# Tuning an antibody against a PqqD family protein

The target is a PqqD family protein from a Verrucomicrobiota bacterium: MTMDSIVVAGNDQVTTDLDGETIGLQMANGIYFNLNPVGTSVWKLIQEPRKVRRIYEELINEYTVQPEVCERDLLALLQQLAEAQLVIVES

The starting binder is an antibody Fv: VH: EVQLVESGGGLVRPGRSLRLSCTVSGFTVSDYEMSWVRQAPGKGLEWISFIRSKLFGGTKEYAASVKGRFTISRDDSKNIAYLQMNSLKTEDTAVYYCTRHNLLEVGVLAYLYIDVWGQGTTVTVSS VL: DIQMTQSPSSLSASVGDRVTITCRTSQDISKLLAWYQQKPGKAPKLLIFDASKLQTGVPSRFSGSGSGTVFTLTISSLQPEDFAAYYCQQYRKLPWTFGQGTRLEIK

Predicted complex (target, then binder):
Amino acid sequence: MTMDSIVVAGNDQVTTDLDGETIGLQMANGIYFNLNPVGTSVWKLIQEPRKVRRIYEELINEYTVQPEVCERDLLALLQQLAEAQLVIVES
Amino acid sequence: EVQLVESGGGLVRPGRSLRLSCTVSGFTVSDYEMSWVRQAPGKGLEWISFIRSKLFGGTKEYAASVKGRFTISRDDSKNIAYLQMNSLKTEDTAVYYCTRHNLLEVGVLAYLYIDVWGQGTTVTVSS
Amino acid sequence: DIQMTQSPSSLSASVGDRVTITCRTSQDISKLLAWYQQKPGKAPKLLIFDASKLQTGVPSRFSGSGSGTVFTLTISSLQPEDFAAYYCQQYRKLPWTFGQGTRLEIK
């Protein structure tokens, strides 16, 4: 997973918004997930295929965060979601 | 003071139906994932069904051994979970336990483990 | 489906002994494993979750360890009330599956 990767949310999820957070269920594996407000913004952006660098640019514009911290945390989040099959990495 | 009390077990002939009830106290049934787990005489434990909390839409899952024959449900106003068992077979003979699950969070993911068991109700299916 | 195999299937031990029960899984389940105790004629009771976390109210002589595919339950000083069957269970993915059980007899 790199800043030049293209990512999109997988298909078999049911999600609910709760107080600016996302609570979800992947139906194929029965895996639950919970995203804080920043993670919710990421999740909304990847409902269509999106380059990671574009996601990063949106987050930097929306939140007060150090650039290196944002990049590190974004890549870690997307990697965790990809490993759980909640996100598809397109080349 | 969390309690789950199963009822509705009994002796039935193959092909018939039974409905099991799980009366819950000390918590709101719709706030938790609830399962049925069974134990055949002298055998181990088998998860057979669960219903998700209201937060996750109350969706249902079944083990292959009962899918199409058993239906899990709940009545939130009465604080009761149910297992409707149709087309019963002799291999369905078991003690049926109602269970409550708790969440274990690992990063952004969450997993369900059983934290409370009922005392069980016995279903015997025989000619 | 994730297969769960316990060893031994049964054992006898004396009060005060250290007892170890092993659970092996057919797939990596990380630490997503629970241990239950079932006394004769009673419902199972949760002892340990997350492989090593002790449930509230469970005596400290019980402990769990392991990750991946091999897990152990240890009773450090066996008491008469520990006569029971013990089951491991994975909750990594559906269908949730249990080990076949280990019967512990006190001599």

Binder residues carry H: or L: for the heavy or light chain, numbered sequentially along each, and target residues have no prefix. The site spans strands carrying V14, T16, I23 to L25 and G30 to L35, the loop from M27 to N29, and a helix bearing L77, Q80 and A84. At the start, CDR-H3 pairs its backbone with Y32 and N34 and reaches the helix, while CDR-H2 covers I23 to L25 and Y32.

Every structure and every effect on binding here comes from computation, not experiment.

## 1. H:A110→M

H:A110, in CDR-H3, makes a backbone hydrogen bond with Y32. How should H:A110→M compare with the starting design?

Binding is likely improved, and this becomes the running best. Methionine keeps the bond and lays its side chain along Y32, F33 and N34, although H:L109 slips off I31. The longer, flexible chain probably covers surface that alanine cannot reach.

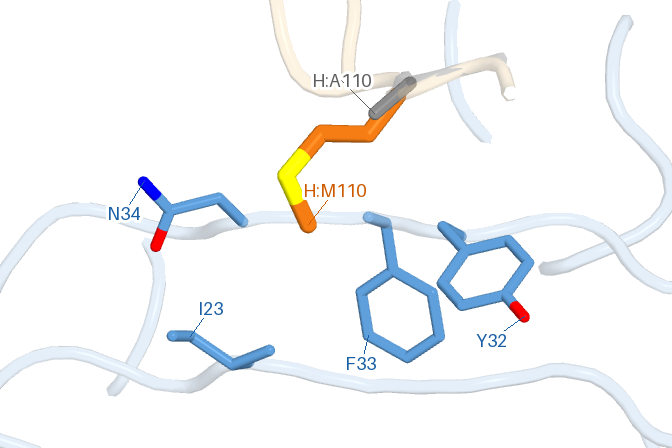
H:A110→M beside Y32, F33 and N34, with the old side chain gray, the new one orange and target residues blue. These views use one predicted model apiece and draw its polar contacts as dashes; only those that persist from model to model count as bonds in the text.

## 2. H:S30→G, H:E33→D and H:R52→F

In CDR-H1, H:S30 has no steady contact, while H:E33 touches and hydrogen-bonds to Y32. H:R52, in CDR-H2, bonds to Y32 too and rests on L25. Do these substitutions enhance affinity, reduce it or leave it alone?

They are predicted to enhance it, and all three carry forward. H:G30 stays clear, H:D33 keeps the glutamate's contacts, and H:F52 trades a hydrogen bond for packing against L25, G30 and Y32. Nearby, H:F56 gains V14, T15 and T16. A ring plausibly suits this nonpolar patch better than a charge, but the credit cannot be divided.

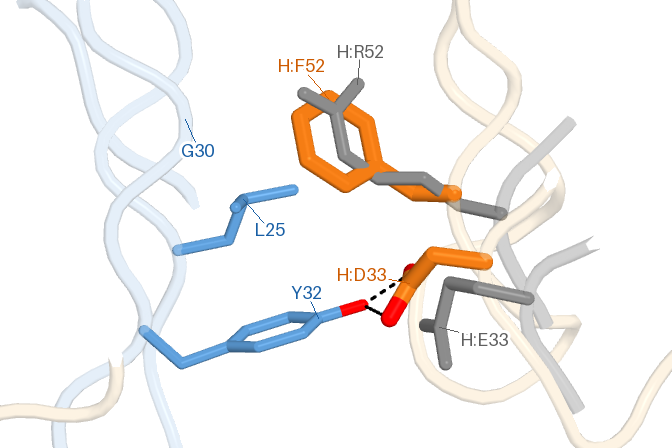
H:R52→F and H:E33→D with L25, G30 and Y32.

## 3. H:F56→M

H:F56, in CDR-H2, spreads across V14 to T16, I23 to L25 and Y32. Does binding drop with methionine here?

No, it is predicted to stay level, so the running best stands. Methionine holds V14, G24, L25 and Y32 but releases the rest, and L:L94 leaves A28. A pliable hydrophobic chain seems to cover enough of the patch.

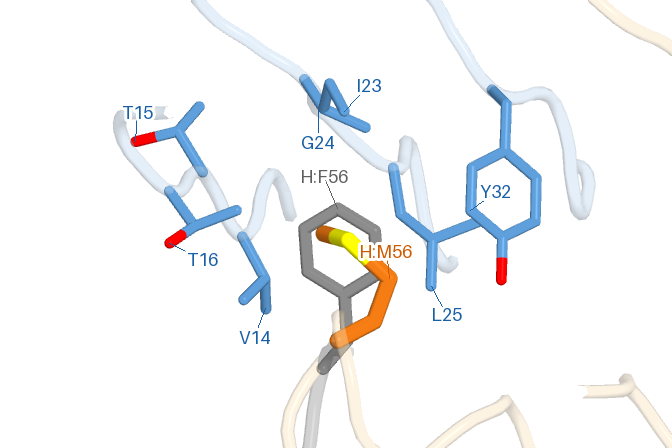
H:F56→M with V14 to T16, I23 to L25 and Y32.

## 4. H:V108→G and H:L112→P

In CDR-H3, H:V108 nestles against L35, L77 and Q80, its backbone bonding to N34 and Q80. H:L112 leans on Y32. What should glycine and proline do?

Binding is likely much impaired. H:G108 keeps only the N34 bond, and H:P112 touches G30 instead of Y32. Lost nonpolar packing could explain this, as could a loop with altered flexibility.

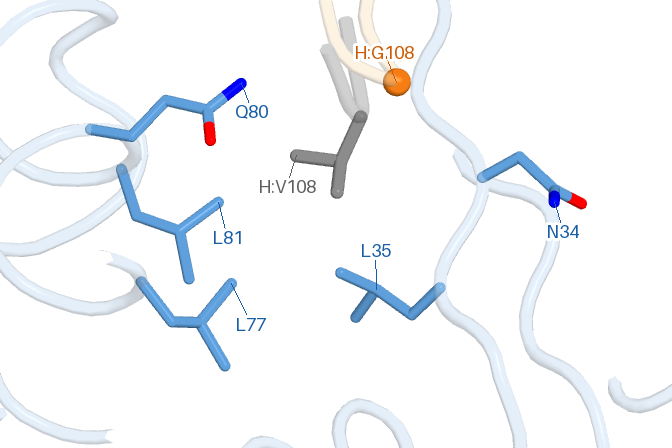
H:V108→G with N34, L35, L77, Q80 and L81.

## 5. H:F52→Y, H:L55→A and H:M110→A

H:F52 contacts L25, G30 and Y32, H:L55 touches I23, and H:M110 lies along Y32 and F33. Where does this variant take affinity?

It is predicted to reduce it sharply. H:Y52 gains a hydrogen bond to the M27 backbone but leaves Y32, and both alanines give up side-chain packing. Undoing the first variant's gain probably accounts for part of the loss.

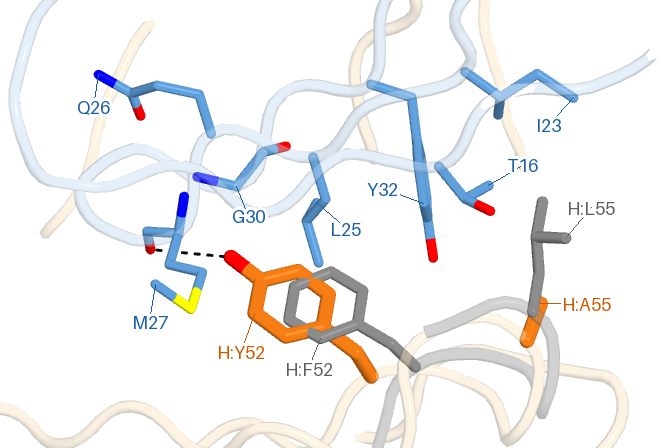
H:F52→Y and H:L55→A near I23, L25, M27, G30 and Y32.

## 6. H:F56→W and H:V108→N

H:F56 covers the patch around G24, and H:V108 sits against L35, L77 and Q80. Does this pair weaken binding?

Yes, in the prediction it does. Tryptophan retains the old contacts and adds a hydrogen bond to Y32. Asparagine adds one to the N34 backbone but loses the valine's packing. A polar group in that greasy spot is the likelier cause, though neither substitution is tested alone.

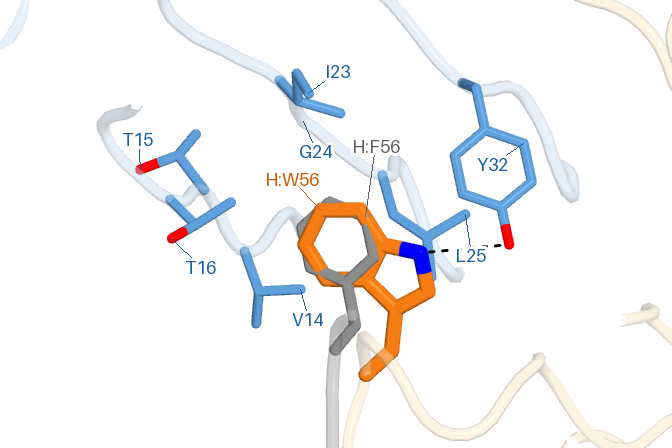
H:F56→W with V14 to T16, I23 to L25 and Y32.

## 7. H:D33→W, H:L55→V and H:M110→L

H:D33 hydrogen-bonds to Y32, H:L55 touches I23, and H:M110 lines Y32 and F33. How should this variant compare with the running best?

It likely binds far less well. H:L110 preserves the methionine's contacts, but H:W33 and H:V55 find no steady partner. Losing the aspartate's bond to Y32 may be an important part of the cost.

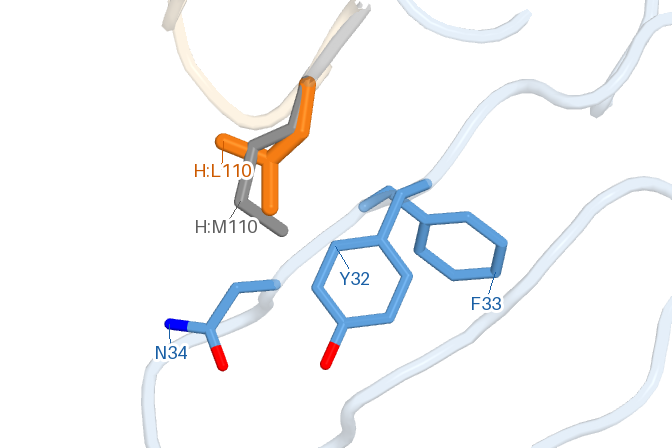
H:M110→L with Y32, F33 and N34.

## 8. H:V106→Y, H:L109→V and L:K93→Q

In CDR-H3, H:V106 grazes Q80 and H:L109 bridges I31, Q80 and A84. L:K93, in CDR-L3, rests on N29. Is the trio enhancing, reducing or neutral?

Its computed effect is strongly affinity-reducing. H:Y106 makes no lasting contact, L:Q93 stays on N29, and H:V109 reaches only A84. Valine may be too short to span strand and helix.

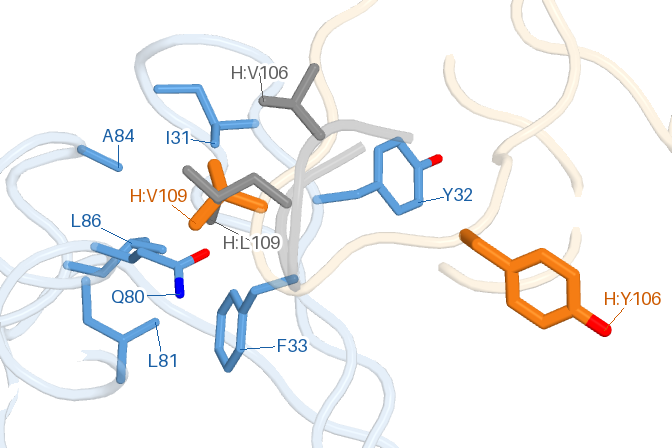
H:L109→V and H:V106→Y near I31, F33, Q80 and A84.

## 9. H:F56→I and H:Y111→I

H:F56 lies over the patch around G24, and H:Y111, in CDR-H3, sits on I31. Does binding fall with isoleucine at both?

Yes, it is predicted to fall a long way. H:I56 loses only T15 and T16, and H:I111 still touches I31, while light-chain contacts around A28 and N29 shift. These modest changes do not readily explain so large a drop.

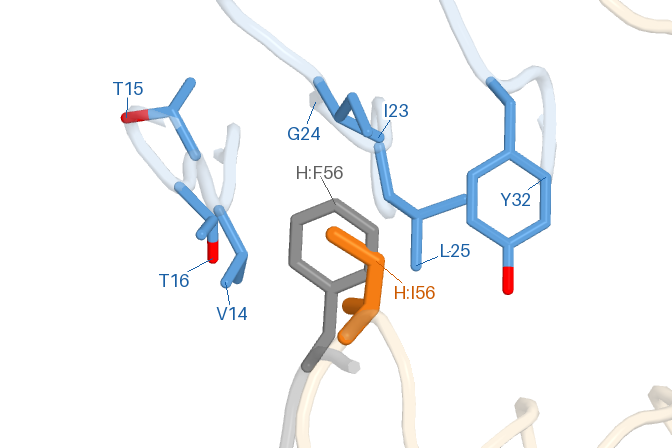
H:F56→I with V14 to T16, I23 to L25 and Y32.

## 10. H:V108→I and H:L109→T

H:V108 meets L35, L77 and Q80, and H:L109 meets I31, Q80 and A84. What is expected of this pair?

Binding is likely far weaker. H:I108 shifts to Q80 and L81, H:T109 keeps only I31, and L:R92 loses its hydrogen bond to the E83 backbone. The fit against the helix seems to depend on shape as well as hydrophobicity.

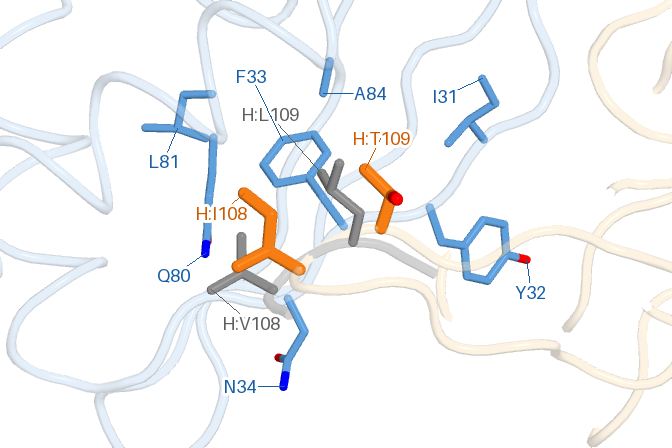
H:V108→I and H:L109→T near I31, N34, Q80, L81 and A84.

## 11. H:G107→H

H:G107, in CDR-H3, just brushes Q80. Which way does histidine move affinity?

It is predicted to reduce it severely, and the complex can no longer be modelled with confidence. The loop may need glycine's small size or backbone freedom, but the contacts cannot settle this.

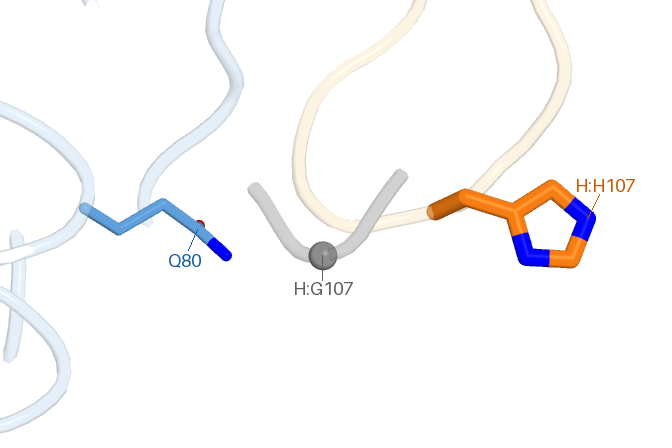
H:G107→H near Q80, with the variant overlaid on the earlier design's pose.

## 12. H:L55→I

H:L55 touches I23 from CDR-H2. Does its isomer lower binding?

No, predicted binding holds steady, and leucine stays. Isoleucine only skims T16, while H:S53 gains a hydrogen bond to Y32. The I23 contact looks dispensable, or is perhaps offset by that bond.

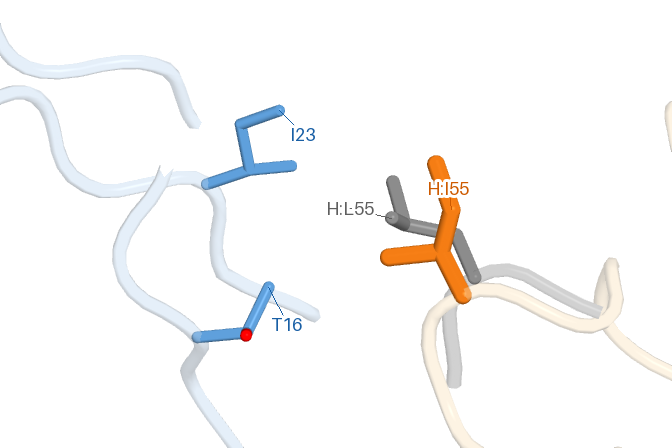
H:L55→I with T16 and I23.

## 13. H:L55→I and H:F56→Y

H:L55 touches I23, and H:F56 extends from V14 across to Y32. How should the same isoleucine fare with a tyrosine beside it?

Binding is likely much impaired. H:I55 has no steady contact, and H:Y56 keeps only I23 and Y32. Since H:L55→I alone is neutral, the tyrosine is the main suspect. Its hydroxyl may fit poorly here and displace the ring.

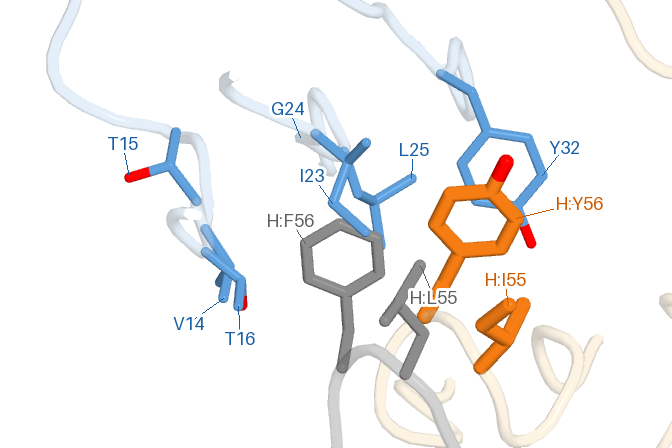
H:F56→Y and H:L55→I with V14 to T16, I23 to L25 and Y32.

## 14. H:S53→P and L:K93→G

H:S53, in CDR-H2, grazes Y32, and L:K93 rests on N29. Does this pair raise affinity, lower it or neither?

It is predicted to raise it, giving a new running best. H:P53 and L:G93 only brush those same partners, H:F56 leaves T15 and T16, and L:L94 leaves A28. The contacts do not explain the gain. Proline might steady one loop, or glycine relax the other.

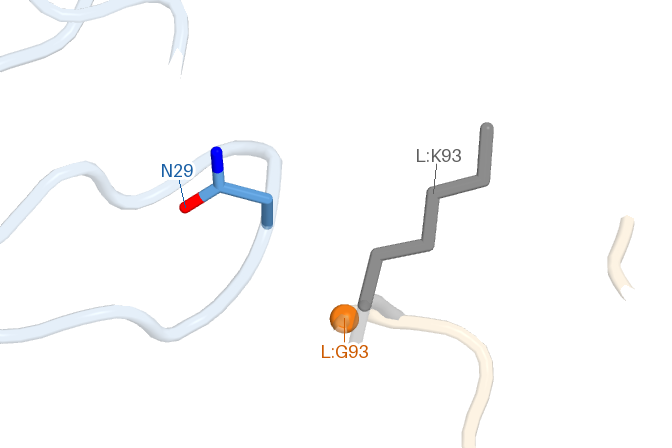
L:K93→G beside N29.

## 15. H:L55→D, H:L109→N and H:L112→I

H:L55 now touches T16, H:L109 bridges I31, Q80 and A84, and H:L112 leans on Y32. Does replacing these leucines weaken binding?

Yes, the predicted loss is large, and no reliable pose emerges. Putting charged or polar groups where leucines were packed is a plausible cause, but there are no trustworthy contacts to check.

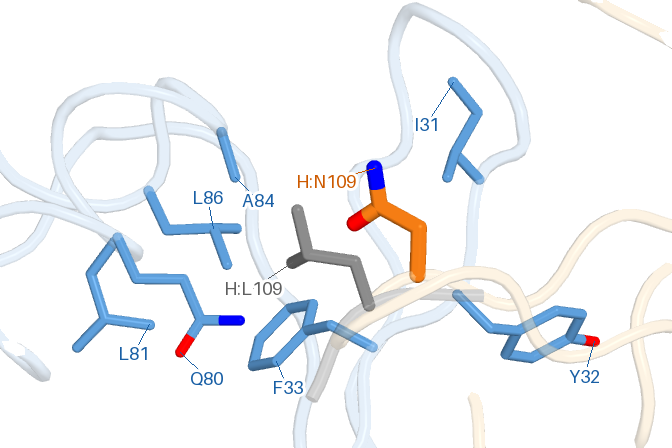
H:L109→N near I31, F33, Q80 and A84.

## 16. H:L112→F and L:G93→L

H:L112 rests on Y32, and L:G93 lightly touches N29. What should larger side chains do?

Binding is likely far poorer. H:F112 still meets Y32 and L:L93 settles against N29, but H:D33 and H:L103 stop packing against Y32, and H:F56 leaves V14. The added bulk may crowd neighbours out of place.

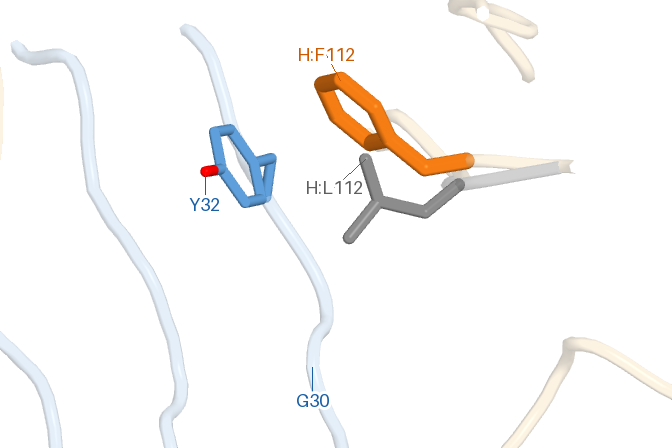
H:L112→F with G30 and Y32.

## What this target wants

The best design overall is variant 14: VH: EVQLVESGGGLVRPGRSLRLSCTVSGFTVGDYDMSWVRQAPGKGLEWISFIFPKLFGGTKEYAASVKGRFTISRDDSKNIAYLQMNSLKTEDTAVYYCTRHNLLEVGVLMYLYIDVWGQGTTVTVSS VL: DIQMTQSPSSLSASVGDRVTITCRTSQDISKLLAWYQQKPGKAPKLLIFDASKLQTGVPSRFSGSGSGTVFTLTISSLQPEDFAAYYCQQYRGLPWTFGQGTRLEIK

It carries H:S30→G, H:E33→D, H:R52→F, H:S53→P, H:A110→M and L:K93→G. Its interface is confidently modelled, and it is predicted to bind far better than the start.

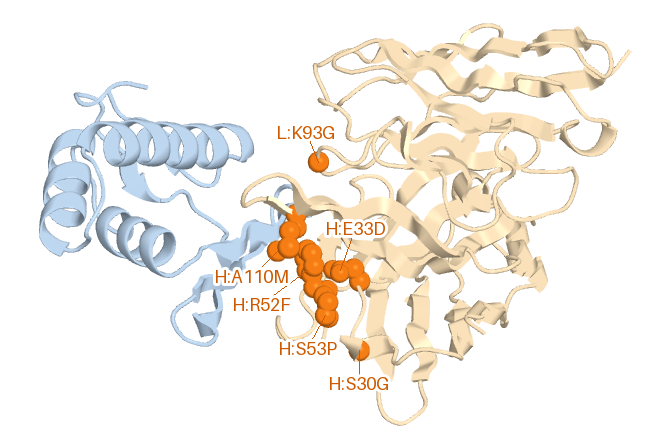
The final complex, with the target pale blue, the binder pale orange and the side chains that differ from the start as orange spheres.

The predictions favor a CDR-H3 whose backbone pairs with Y32 and N34, dressed with well-fitted nonpolar side chains. These are valine at H:108 against L35 and L77, leucine at H:109 between I31 and the helix, and methionine at H:110 along the strand. Glycine is preferred to histidine at H:107.

Y32 is the hub. The best design offers it a hydrogen bond from H:D33 and packing from H:F52, H:F56, H:L103, H:M110 and H:L112. H:56 also accepts methionine, and H:55 isoleucine. Proline at H:53 and glycine at L:93 are favored as a pair, and the light chain holds the rim through L:R92 at E83 and L:L94 at N29.

The predictions argue against polar or smaller residues at H:108 and H:109, tyrosine at H:56, and extra bulk at H:33 or H:112, though all of these warnings come from combined substitutions. In these variants, a new hydrogen bond does not make up for lost packing when several nonpolar contacts go at once.